# Mutating a helical minibinder against an Agromyces DUF3806 protein

The target was a DUF3806 domain-containing protein from Agromyces, possibly just one domain of it: MPLFGNRSRSALPPLAELVEQEREWIDAHLDLVEGTGTDVADADQVRGLYEHWAGRWKRINPPERSDPRTRINALGVALGEHLVRCTSLEWRITTDEYRPELVVINPRSRTMLSPVQLVEQNWLAEKPGTFITEVVEVERARNPAKGRRGRP

The starting design was an 80-residue minibinder: DEVEAILRFLELMVDIIAEELYEARRRGSSSSREARERFRAAWDRLAERREARLAASGVRPELLARFLSIVQRVDRILDE

Computed backbone of the complex, before any changes:
């Protein structure tokens, strides 16, 4: 399933800017990722962390596996933040969904990607981390950063 | 409760990073010092923000004590 949000859609769902609580949630998970020694600016390192964590988790017998939610969230936030830093994609939150969800979007191209969901789906399907570097390459081509340097 | 959610996240974060630091040390990696320095920086940013929020909320003493226990655990990990 193409969950990259790099498909054009006829209309994006209602979206809002992030509030302080949501930005703090993102920052906390970025701190976790960097606390492992992973550089979020390097897509290969983000992929490596996914492969390290997901690989270890899937080798554990299912009844003994720990809840992967925090690691999945952290990897999704790292992927989304990497995209925001190297493309024209921007963080938003969905507002008319049953459950609000962090997404990265470009309204011009109508790209929308849910990076936490993307990581979760691949993790639960026991897929390797190749989707991480692939989505970064695709989105850099489709949503290039332009005219904006040193964005916060 | 928001305070309890914050404390649970901090405990999970420390558990996850402690595991990664233990594995790096066990492998004899020279990058273990760099990983500890990165964790200290990340922890300082996160803990500082959360401590201010906990103090401002008038948090119950048992929850503050739990937070301080987490801080002490991190100090021991980083002093290794």
């Amino acid at each position: 399933m193409p969950l990259f949000g790099n498909r054009s859609r006829s209309a994006l769902p209602p979206l809002a800017e992030l509030v302080e609580q949501e930005r703090e949630w993102i920052d906390a998970h970025l701190d976790l990722v960097e606390g492992t020694g992973t550089d979020v600016a390097d897509a290969d390192q983000v992929r490596g962390l996914y492969e390290h964590w997901a690989g270890r988790w899937k080798r554990i017998n299912p009844p003994e596996r720990s809840d992967p939610r925090t690691r999945i969230n952290a990897l999704g936030v790292a992927l989304g933040e990497h995209l925001v830093r190297c493309t024209s994609l921007e963080w938003r939150i969905t507002t008319d969904e049953y459950r609000p969800e962090l997404v990265v979007i470009n309204p011009r191209s109508r790209t929308m990607l849910s990076p936490v969901q993307l990581v979760e789906q691949n993790w639960l399907a026991e897929k390797p981390g190749t989707f991480i570097t692939e989505v970064v390459e695709v989105e850099r081509a489709r949503n290039p950063a332009k005219g904006r340097r040193g964005r916060p | 409760d928001e305070v309890e959610a914050i404390l649970r996240f901090l405990e999970l974060m420390v558990d996850i990073i402690a595991e990664e630091l233990y594995e790096a040390r066990r492998r004899g990696s020279s990058s273990s010092r760099e990983a500890r320095e990165r964790f200290r920086a990340a922890w300082d940013r996160l803990a500082e923000r959360r401590e201010a929020r906990l103090a401002a909320s008038g948090v119950r003493p048992e929850l503050l004590a739990r937070f301080l226990s987490i801080v002490q655990r991190v100090d021991r990990i980083l002093d290794e």

The site on the target was mostly helical. It included an acidic stretch (Glu24, Asp27, Asp31, Glu34), nonpolar surface around Ala28, Leu32 and Gly35, and a patch formed by His52, Trp53, Arg56, Thr70 and Arg71. The binder's helix 1 ran from the nonpolar surface to that patch, while helix 2 faced the acidic stretch with several arginines.

All structures and binding effects here came from computer prediction, with nothing measured at the bench. Each trial was built on the current lead, meaning the best design up to that point.

## Trial 1: p.Glu19Pro/p.Arg49His

For binding to the target, p.Glu19Pro/p.Arg49His was predicted to be severely detrimental, and the starting design stayed. Binder Glu19 had formed salt bridges with target Arg56 and Arg71, and binder Arg49 with target Asp31. The variant could not be placed reliably, so its contacts were unknown. Proline tends to disrupt helices and histidine is usually uncharged, so either could have contributed.

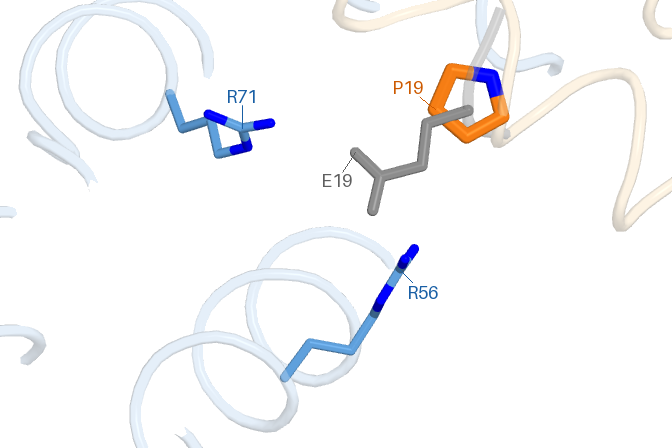
p.Glu19Pro near target Arg56 and Arg71, with the old side chain gray, the new one orange and target residues blue. Throughout, dashed lines are the polar contacts of just the one model drawn; a bond that most other predictions lack is treated as absent in the text.

## Trial 2: p.Leu12Gln/p.Glu19Gln

The p.Leu12Gln/p.Glu19Gln variant was expected to bind more tightly than the starting design, and it became the current lead. On helix 1, Leu12 had only grazed target Thr70. Gln12 packed against it and hydrogen-bonded to target Asp67 and to Thr70, including its backbone. Binder Gln19 gave up the glutamate's salt bridges and rested against target Arg56. An amide suits the polar groups facing position 12, a plausible source of the gain, although neither mutation was tested alone.

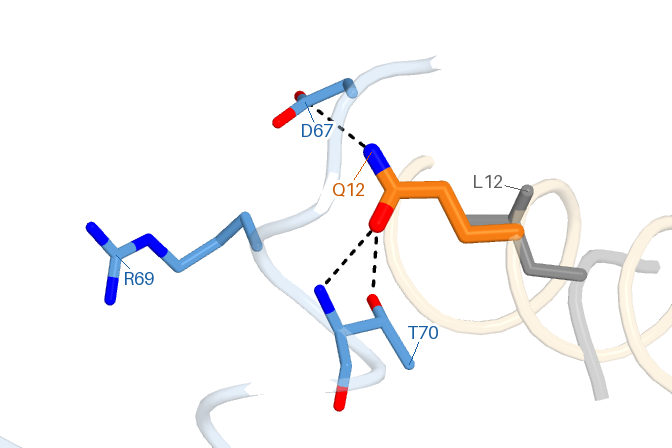
p.Leu12Gln beside target Asp67, Arg69 and Thr70.

## Trial 3: p.Glu2Arg/p.Glu20Asp

With p.Glu2Arg/p.Glu20Asp in place, predicted binding was much weaker than for the current lead, and the pair was dropped. Near the binder's N-terminus, Glu2 had hydrogen-bonded to target Gln21, whereas Arg2 only brushed target Glu24. Binder Asp20, a methylene shorter than glutamate, kept its links to target Trp53 and Arg56 but lost the hydrogen bond to His52. Polar contacts thus suffered at both ends of helix 1.

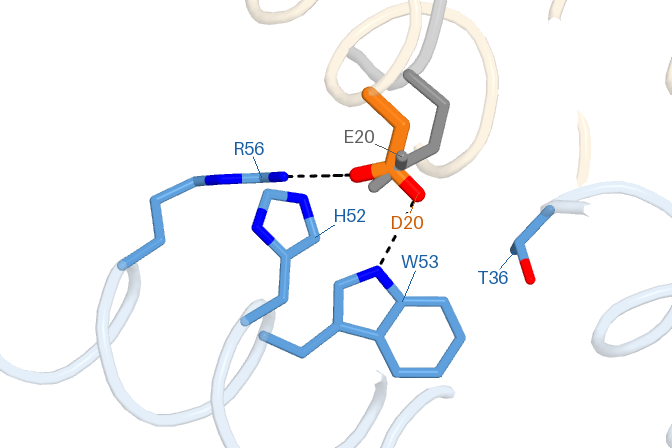
p.Glu20Asp with target Thr36, His52, Trp53 and Arg56.

## Trial 4: p.Glu23Leu/p.Ala42Val

As far as modelled binding went, p.Glu23Leu/p.Ala42Val was neutral, so the lead was unchanged. Binder Glu23 had a hydrogen bond to target His52 and a salt bridge to Arg56, and Leu23 simply packed against that arginine. On helix 2, Val42 sat against target Asp31 as alanine had. The charge at binder position 23 looked dispensable, perhaps because an arginine's aliphatic stem also offers a packing surface.

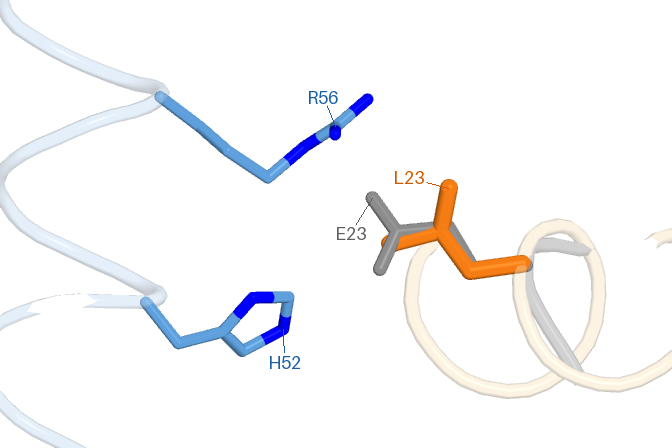
p.Glu23Leu next to target His52 and Arg56.

## Trial 5: p.Glu20Asp/p.Arg38Asp

The p.Glu20Asp/p.Arg38Asp variant was predicted to bind less tightly than the current lead and was set aside. This time binder Asp20 kept the hydrogen bonds to target His52 and Trp53 but lost the salt bridge to Arg56. On helix 2, Arg38 had hydrogen-bonded to the backbone of target Gly35, while Asp38 only packed on Gly37, and neighbouring Phe39 lost its target packing. Both Asp20 variants fared worse, hinting that glutamate's reach mattered, but each carried another mutation.

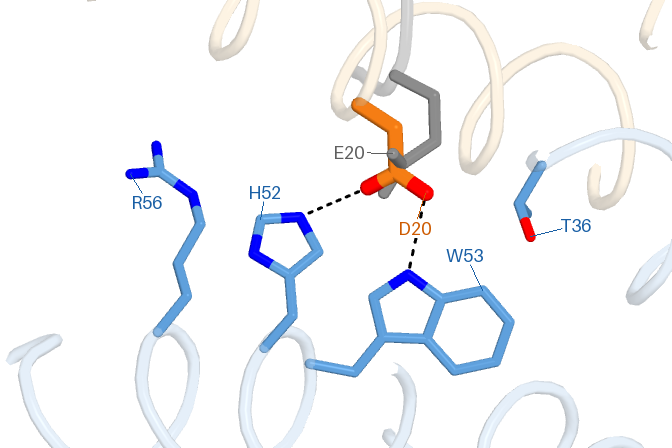
p.Glu20Asp among target Thr36, His52, Trp53 and Arg56.

## Trial 6: p.Met13Ser/p.Gln19Asp

With p.Met13Ser/p.Gln19Asp, computed binding was stronger than for the current lead, and both mutations were carried forward. Binder Ser13 still touched target Leu32, as methionine had. Binder Asp19 exchanged the glutamine's packing on target Arg56 for a salt bridge with Arg71. On helix 2, Leu46 gained packing against target Asp31 and Leu32. The restored charge may have helped, or the smaller serine may have let helix 2 settle closer.

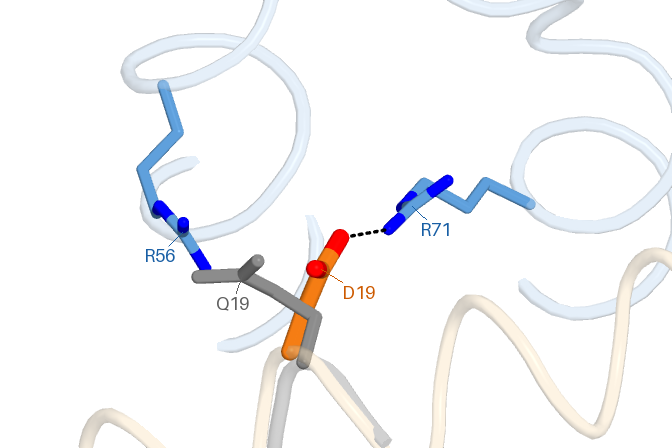
p.Gln19Asp with target Arg56 and Arg71.

## Trial 7: p.Glu23Asp/p.Leu46His

In terms of predicted binding, p.Glu23Asp/p.Leu46His was detrimental, and it was not kept. Binder Asp23 retained the salt bridge to target Arg56, though not the packing. On helix 2, Leu46 had covered target Ala28, Asp31 and Leu32. His46 packed on Asp27 and Ala28 and hydrogen-bonded to Asp31, but left Leu32, and binder Arg49 lost its salt bridge to Asp31. The polar ring may have been a poor substitute on this partly nonpolar surface.

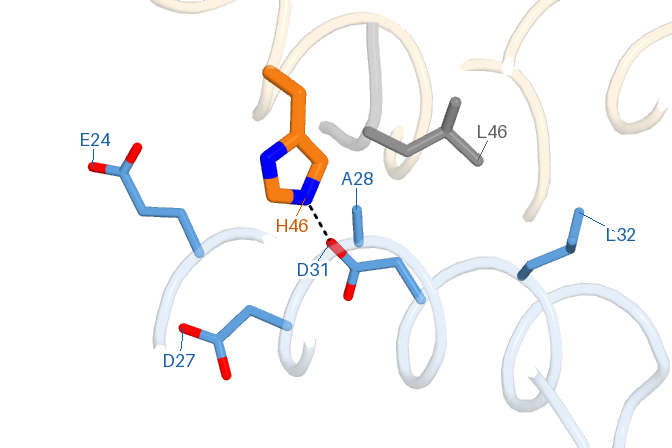
p.Leu46His facing target Asp27, Ala28, Asp31 and Leu32.

## Trial 8: p.Arg8Ile/p.Arg53Tyr

The p.Arg8Ile/p.Arg53Tyr variant was expected to bind far less tightly than the current lead and was discarded. Neither side chain at binder position 8 made lasting target contact. Binder Tyr53 kept the arginine's packing on target Gln21 and added a hydrogen bond to it, but the salt bridge to Glu24 disappeared. Binder Leu46 and Arg49 also lost packing. Removing a positive charge opposite the acidic stretch seemed the likelier cause.

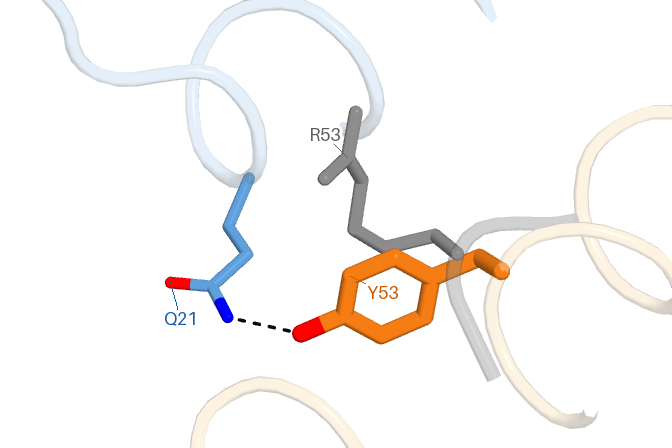
p.Arg53Tyr near target Gln21, with the old binder superimposed on the new pose.

## Trial 9: p.Arg8Ile/p.Asp44Ala

With p.Arg8Ile/p.Asp44Ala in place, modelled binding was about the same as for the current lead, which stayed. Binder Ile8 just grazed target Thr70, and position 44 on helix 2 had no lasting target contact before or after. Since Ile8 was tolerated here, Tyr53 probably accounted for the loss in trial 8.

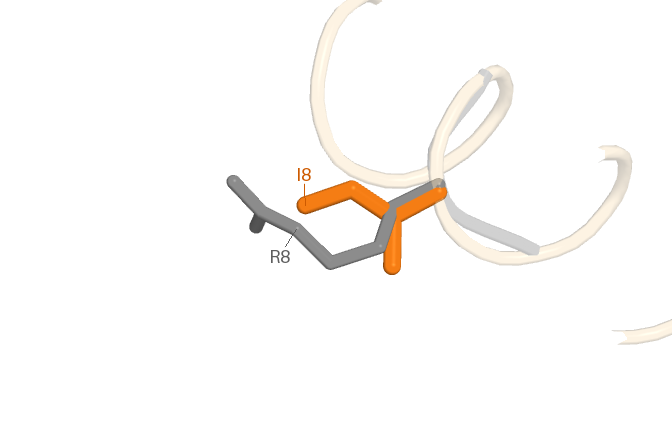
p.Arg8Ile, with no target residue close enough to be drawn.

## Trial 10: p.Tyr22Ala/p.Glu23Asp

For predicted binding, p.Tyr22Ala/p.Glu23Asp was neutral and was not adopted. Binder position 22 made no persistent target contact as either residue. Binder Asp23 again kept the salt bridge to target Arg56 without the packing, while binder Arg26 came close to that like-charged arginine. The tolerance of Asp23 pointed to His46 as the problem in trial 7.

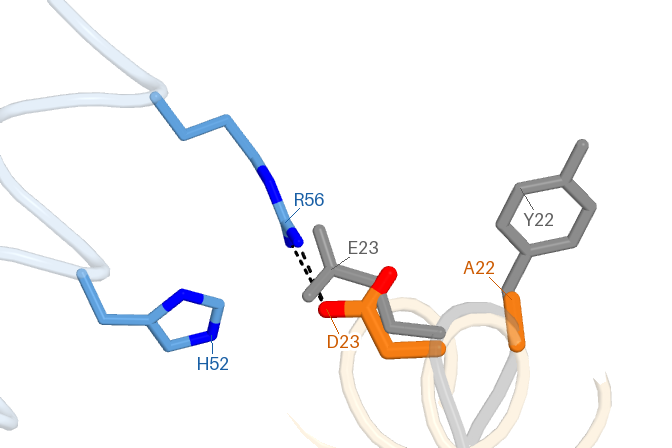
p.Tyr22Ala/p.Glu23Asp with target His52 and Arg56.

## Trial 11: p.Arg45Asn/p.Arg49Lys

The p.Arg45Asn/p.Arg49Lys variant was predicted to bind about as well as the current lead and did not replace it. On helix 2, Asn45 packed against target Asp31 where arginine had formed a salt bridge. Binder Lys49 lost the arginine's bridge to target Asp27 and its packing on Ala28, but still paired with Asp31. A long, positive side chain at binder position 49 was apparently enough to serve that aspartate.

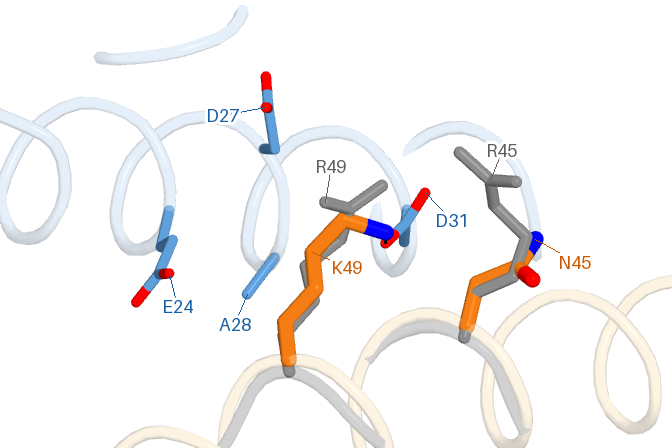
p.Arg45Asn/p.Arg49Lys opposite target Glu24, Asp27, Ala28 and Asp31.

## Trial 12: p.Ala42Asn/p.Arg45Lys

With p.Ala42Asn/p.Arg45Lys, computed binding was weaker than for the current lead, so the pair was dropped. Binder Ala42 had lightly touched target Asp31 and Gly35, and Asn42 packed on Glu34 and Gly35. Binder Lys45 kept the salt bridge to target Asp31 and added one to Glu34, while binder Arg49 lost its packing on target Ala28. These mostly added contacts did not explain the decline.

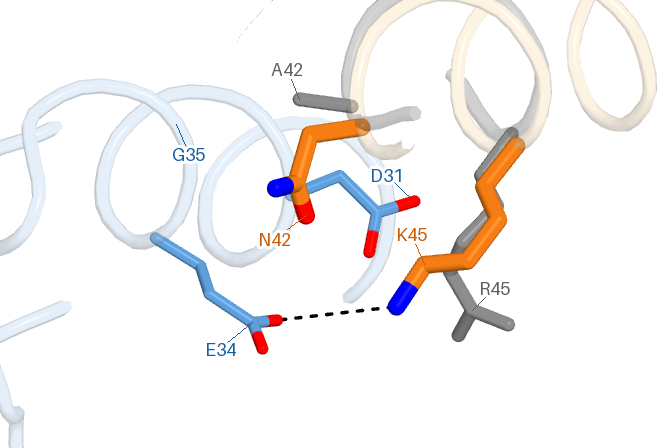
p.Ala42Asn/p.Arg45Lys beside target Asp31, Glu34 and Gly35.

## Trial 13: p.Phe9Lys/p.Glu23Gln

As for binding the target, p.Phe9Lys/p.Glu23Gln was predicted to be highly detrimental, and the lead stood. Binder Phe9 had packed on target Ala28, His29 and Thr70, and binder Glu23 had paired with target Arg56. No dependable binding arrangement emerged for the variant. Because position 23 had already tolerated uncharged leucine, the main suspect was the charged lysine in place of a well-packed aromatic ring.

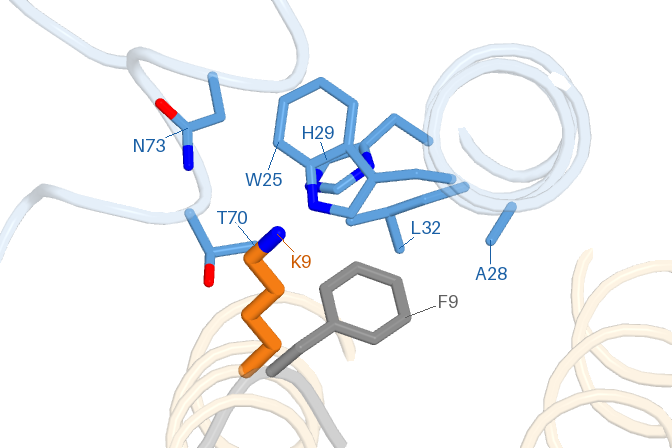
p.Phe9Lys near target Ala28, His29, Leu32 and Thr70, with the variant superimposed on the earlier design's pose.

## Trial 14: p.Phe9His/p.Arg53Ile

The p.Phe9His/p.Arg53Ile variant was expected to bind much less tightly than the current lead and was rejected. Binder His9 still packed on target Ala28 and His29 and hydrogen-bonded to the Ala28 backbone, but it lost Thr70. Binder Gln12 also lost its hydrogen bonds to target Asp67 and the Thr70 backbone. Binder Ile53 kept neither of the arginine's contacts with target Gln21 and Glu24. Both positions had featured in earlier large losses, so either mutation could have been responsible.

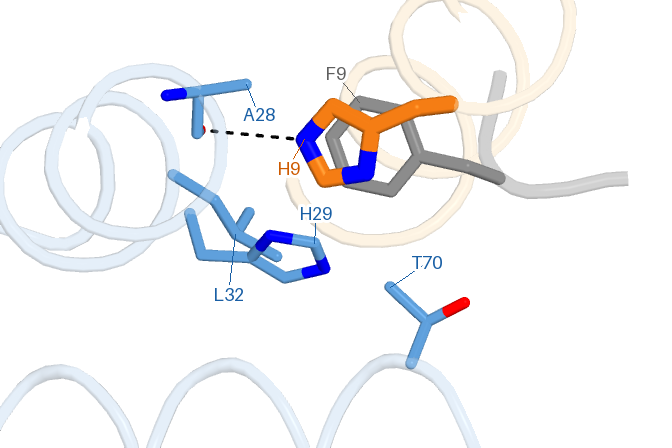
p.Phe9His with target Ala28, His29, Leu32 and Thr70.

## Trial 15: p.Phe39Ser/p.Arg50Lys

With p.Phe39Ser/p.Arg50Lys in place, predicted binding roughly matched that of the current lead, which was retained. On helix 2, Phe39 had packed on target Gly35 and Thr36, whereas Ser39 only skimmed Gly35. Binder Lys50 formed a salt bridge with target Glu24, which the arginine had merely brushed. Binder Glu20 lost its hydrogen bond to target His52. Either these contacts mattered little or the gains and losses cancelled.

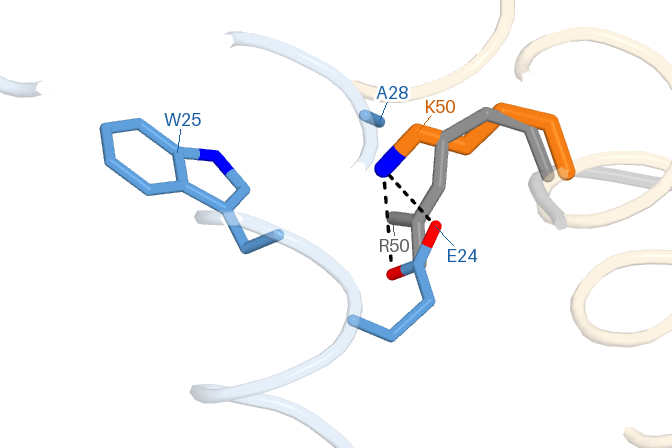
p.Arg50Lys next to target Glu24, Trp25 and Ala28.

## Trial 16: p.Ala42Tyr/p.Arg49Tyr

For modelled binding, p.Ala42Tyr/p.Arg49Tyr was strongly detrimental and was not kept. Binder Tyr42 packed on target Asp31 and Leu32, while binder Ser13 and Leu46 lost their contact with Leu32, suggesting that the ring crowded them out. Binder Tyr49 packed on target Glu24 and gave up the arginine's salt bridges to Asp27 and Asp31. Losing that charge plausibly hurt too, which would fit the results with His49 and Lys49.

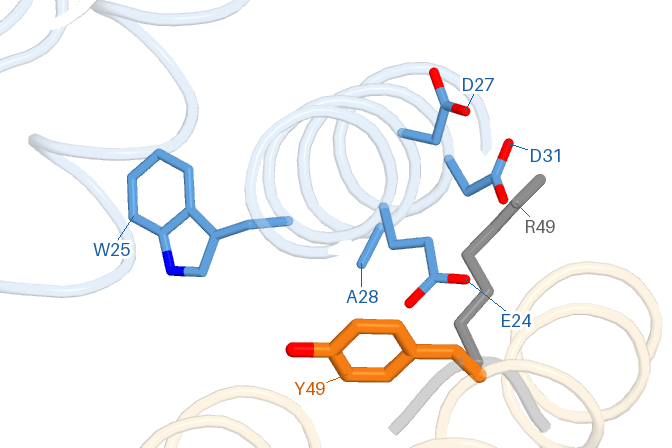
p.Arg49Tyr facing target Glu24, Trp25, Asp27, Ala28 and Asp31.

## The final design and what the target wants

The best design was the one from trial 6, carrying p.Leu12Gln/p.Met13Ser/p.Glu19Asp. It was predicted to bind far better than the starting design, and its interface was modelled with confidence.

Final sequence: DEVEAILRFLEQSVDIIADELYEARRRGSSSSREARERFRAAWDRLAERREARLAASGVRPELLARFLSIVQRVDRILDE

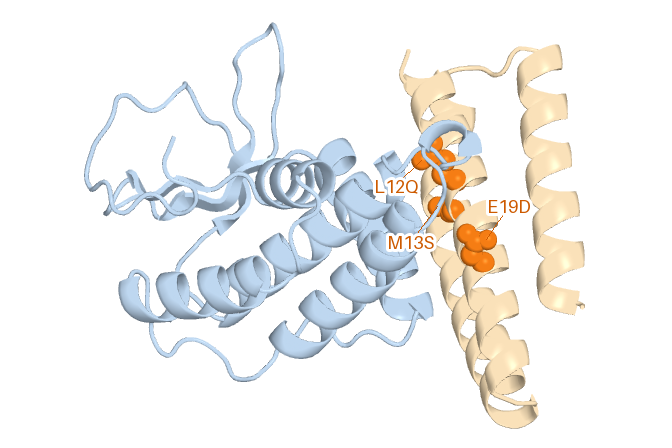
The final complex, with the target pale blue, the binder pale orange and the side chains that differ from the start as orange spheres.

Mutations always came in pairs, so preferences at single positions remain inferences. The predictions favored a nonpolar centre, with binder Phe9 on target Ala28, His29 and Thr70, and binder Leu46 on target Ala28 and Leu32. Binder Ile16, never mutated, packed between target Leu32, Trp53, Thr70 and Arg71.

Around that centre, they favored matched polar groups. On helix 1, these were Gln12 for target Asp67 and Thr70, Asp19 (introduced together with the small Ser13) for target Arg71, and a full-length Glu20 for target His52 and Trp53. On helix 2, they were long, positive side chains: arginine or lysine at 49 for target Asp31, and arginine at 53 for target Glu24. Binder positions 8, 22, 23, 39, 44, 45 and 50 each tolerated at least one substitution.

The predictions argued against polar or charged replacements for binder Phe9 and Leu46, uncharged residues at 49 and 53, and a shorter acid at 20. With less certainty, they also disfavored proline at 19, charge reversals at 2 and 38, and asparagine or tyrosine at 42, where alanine and valine both fitted.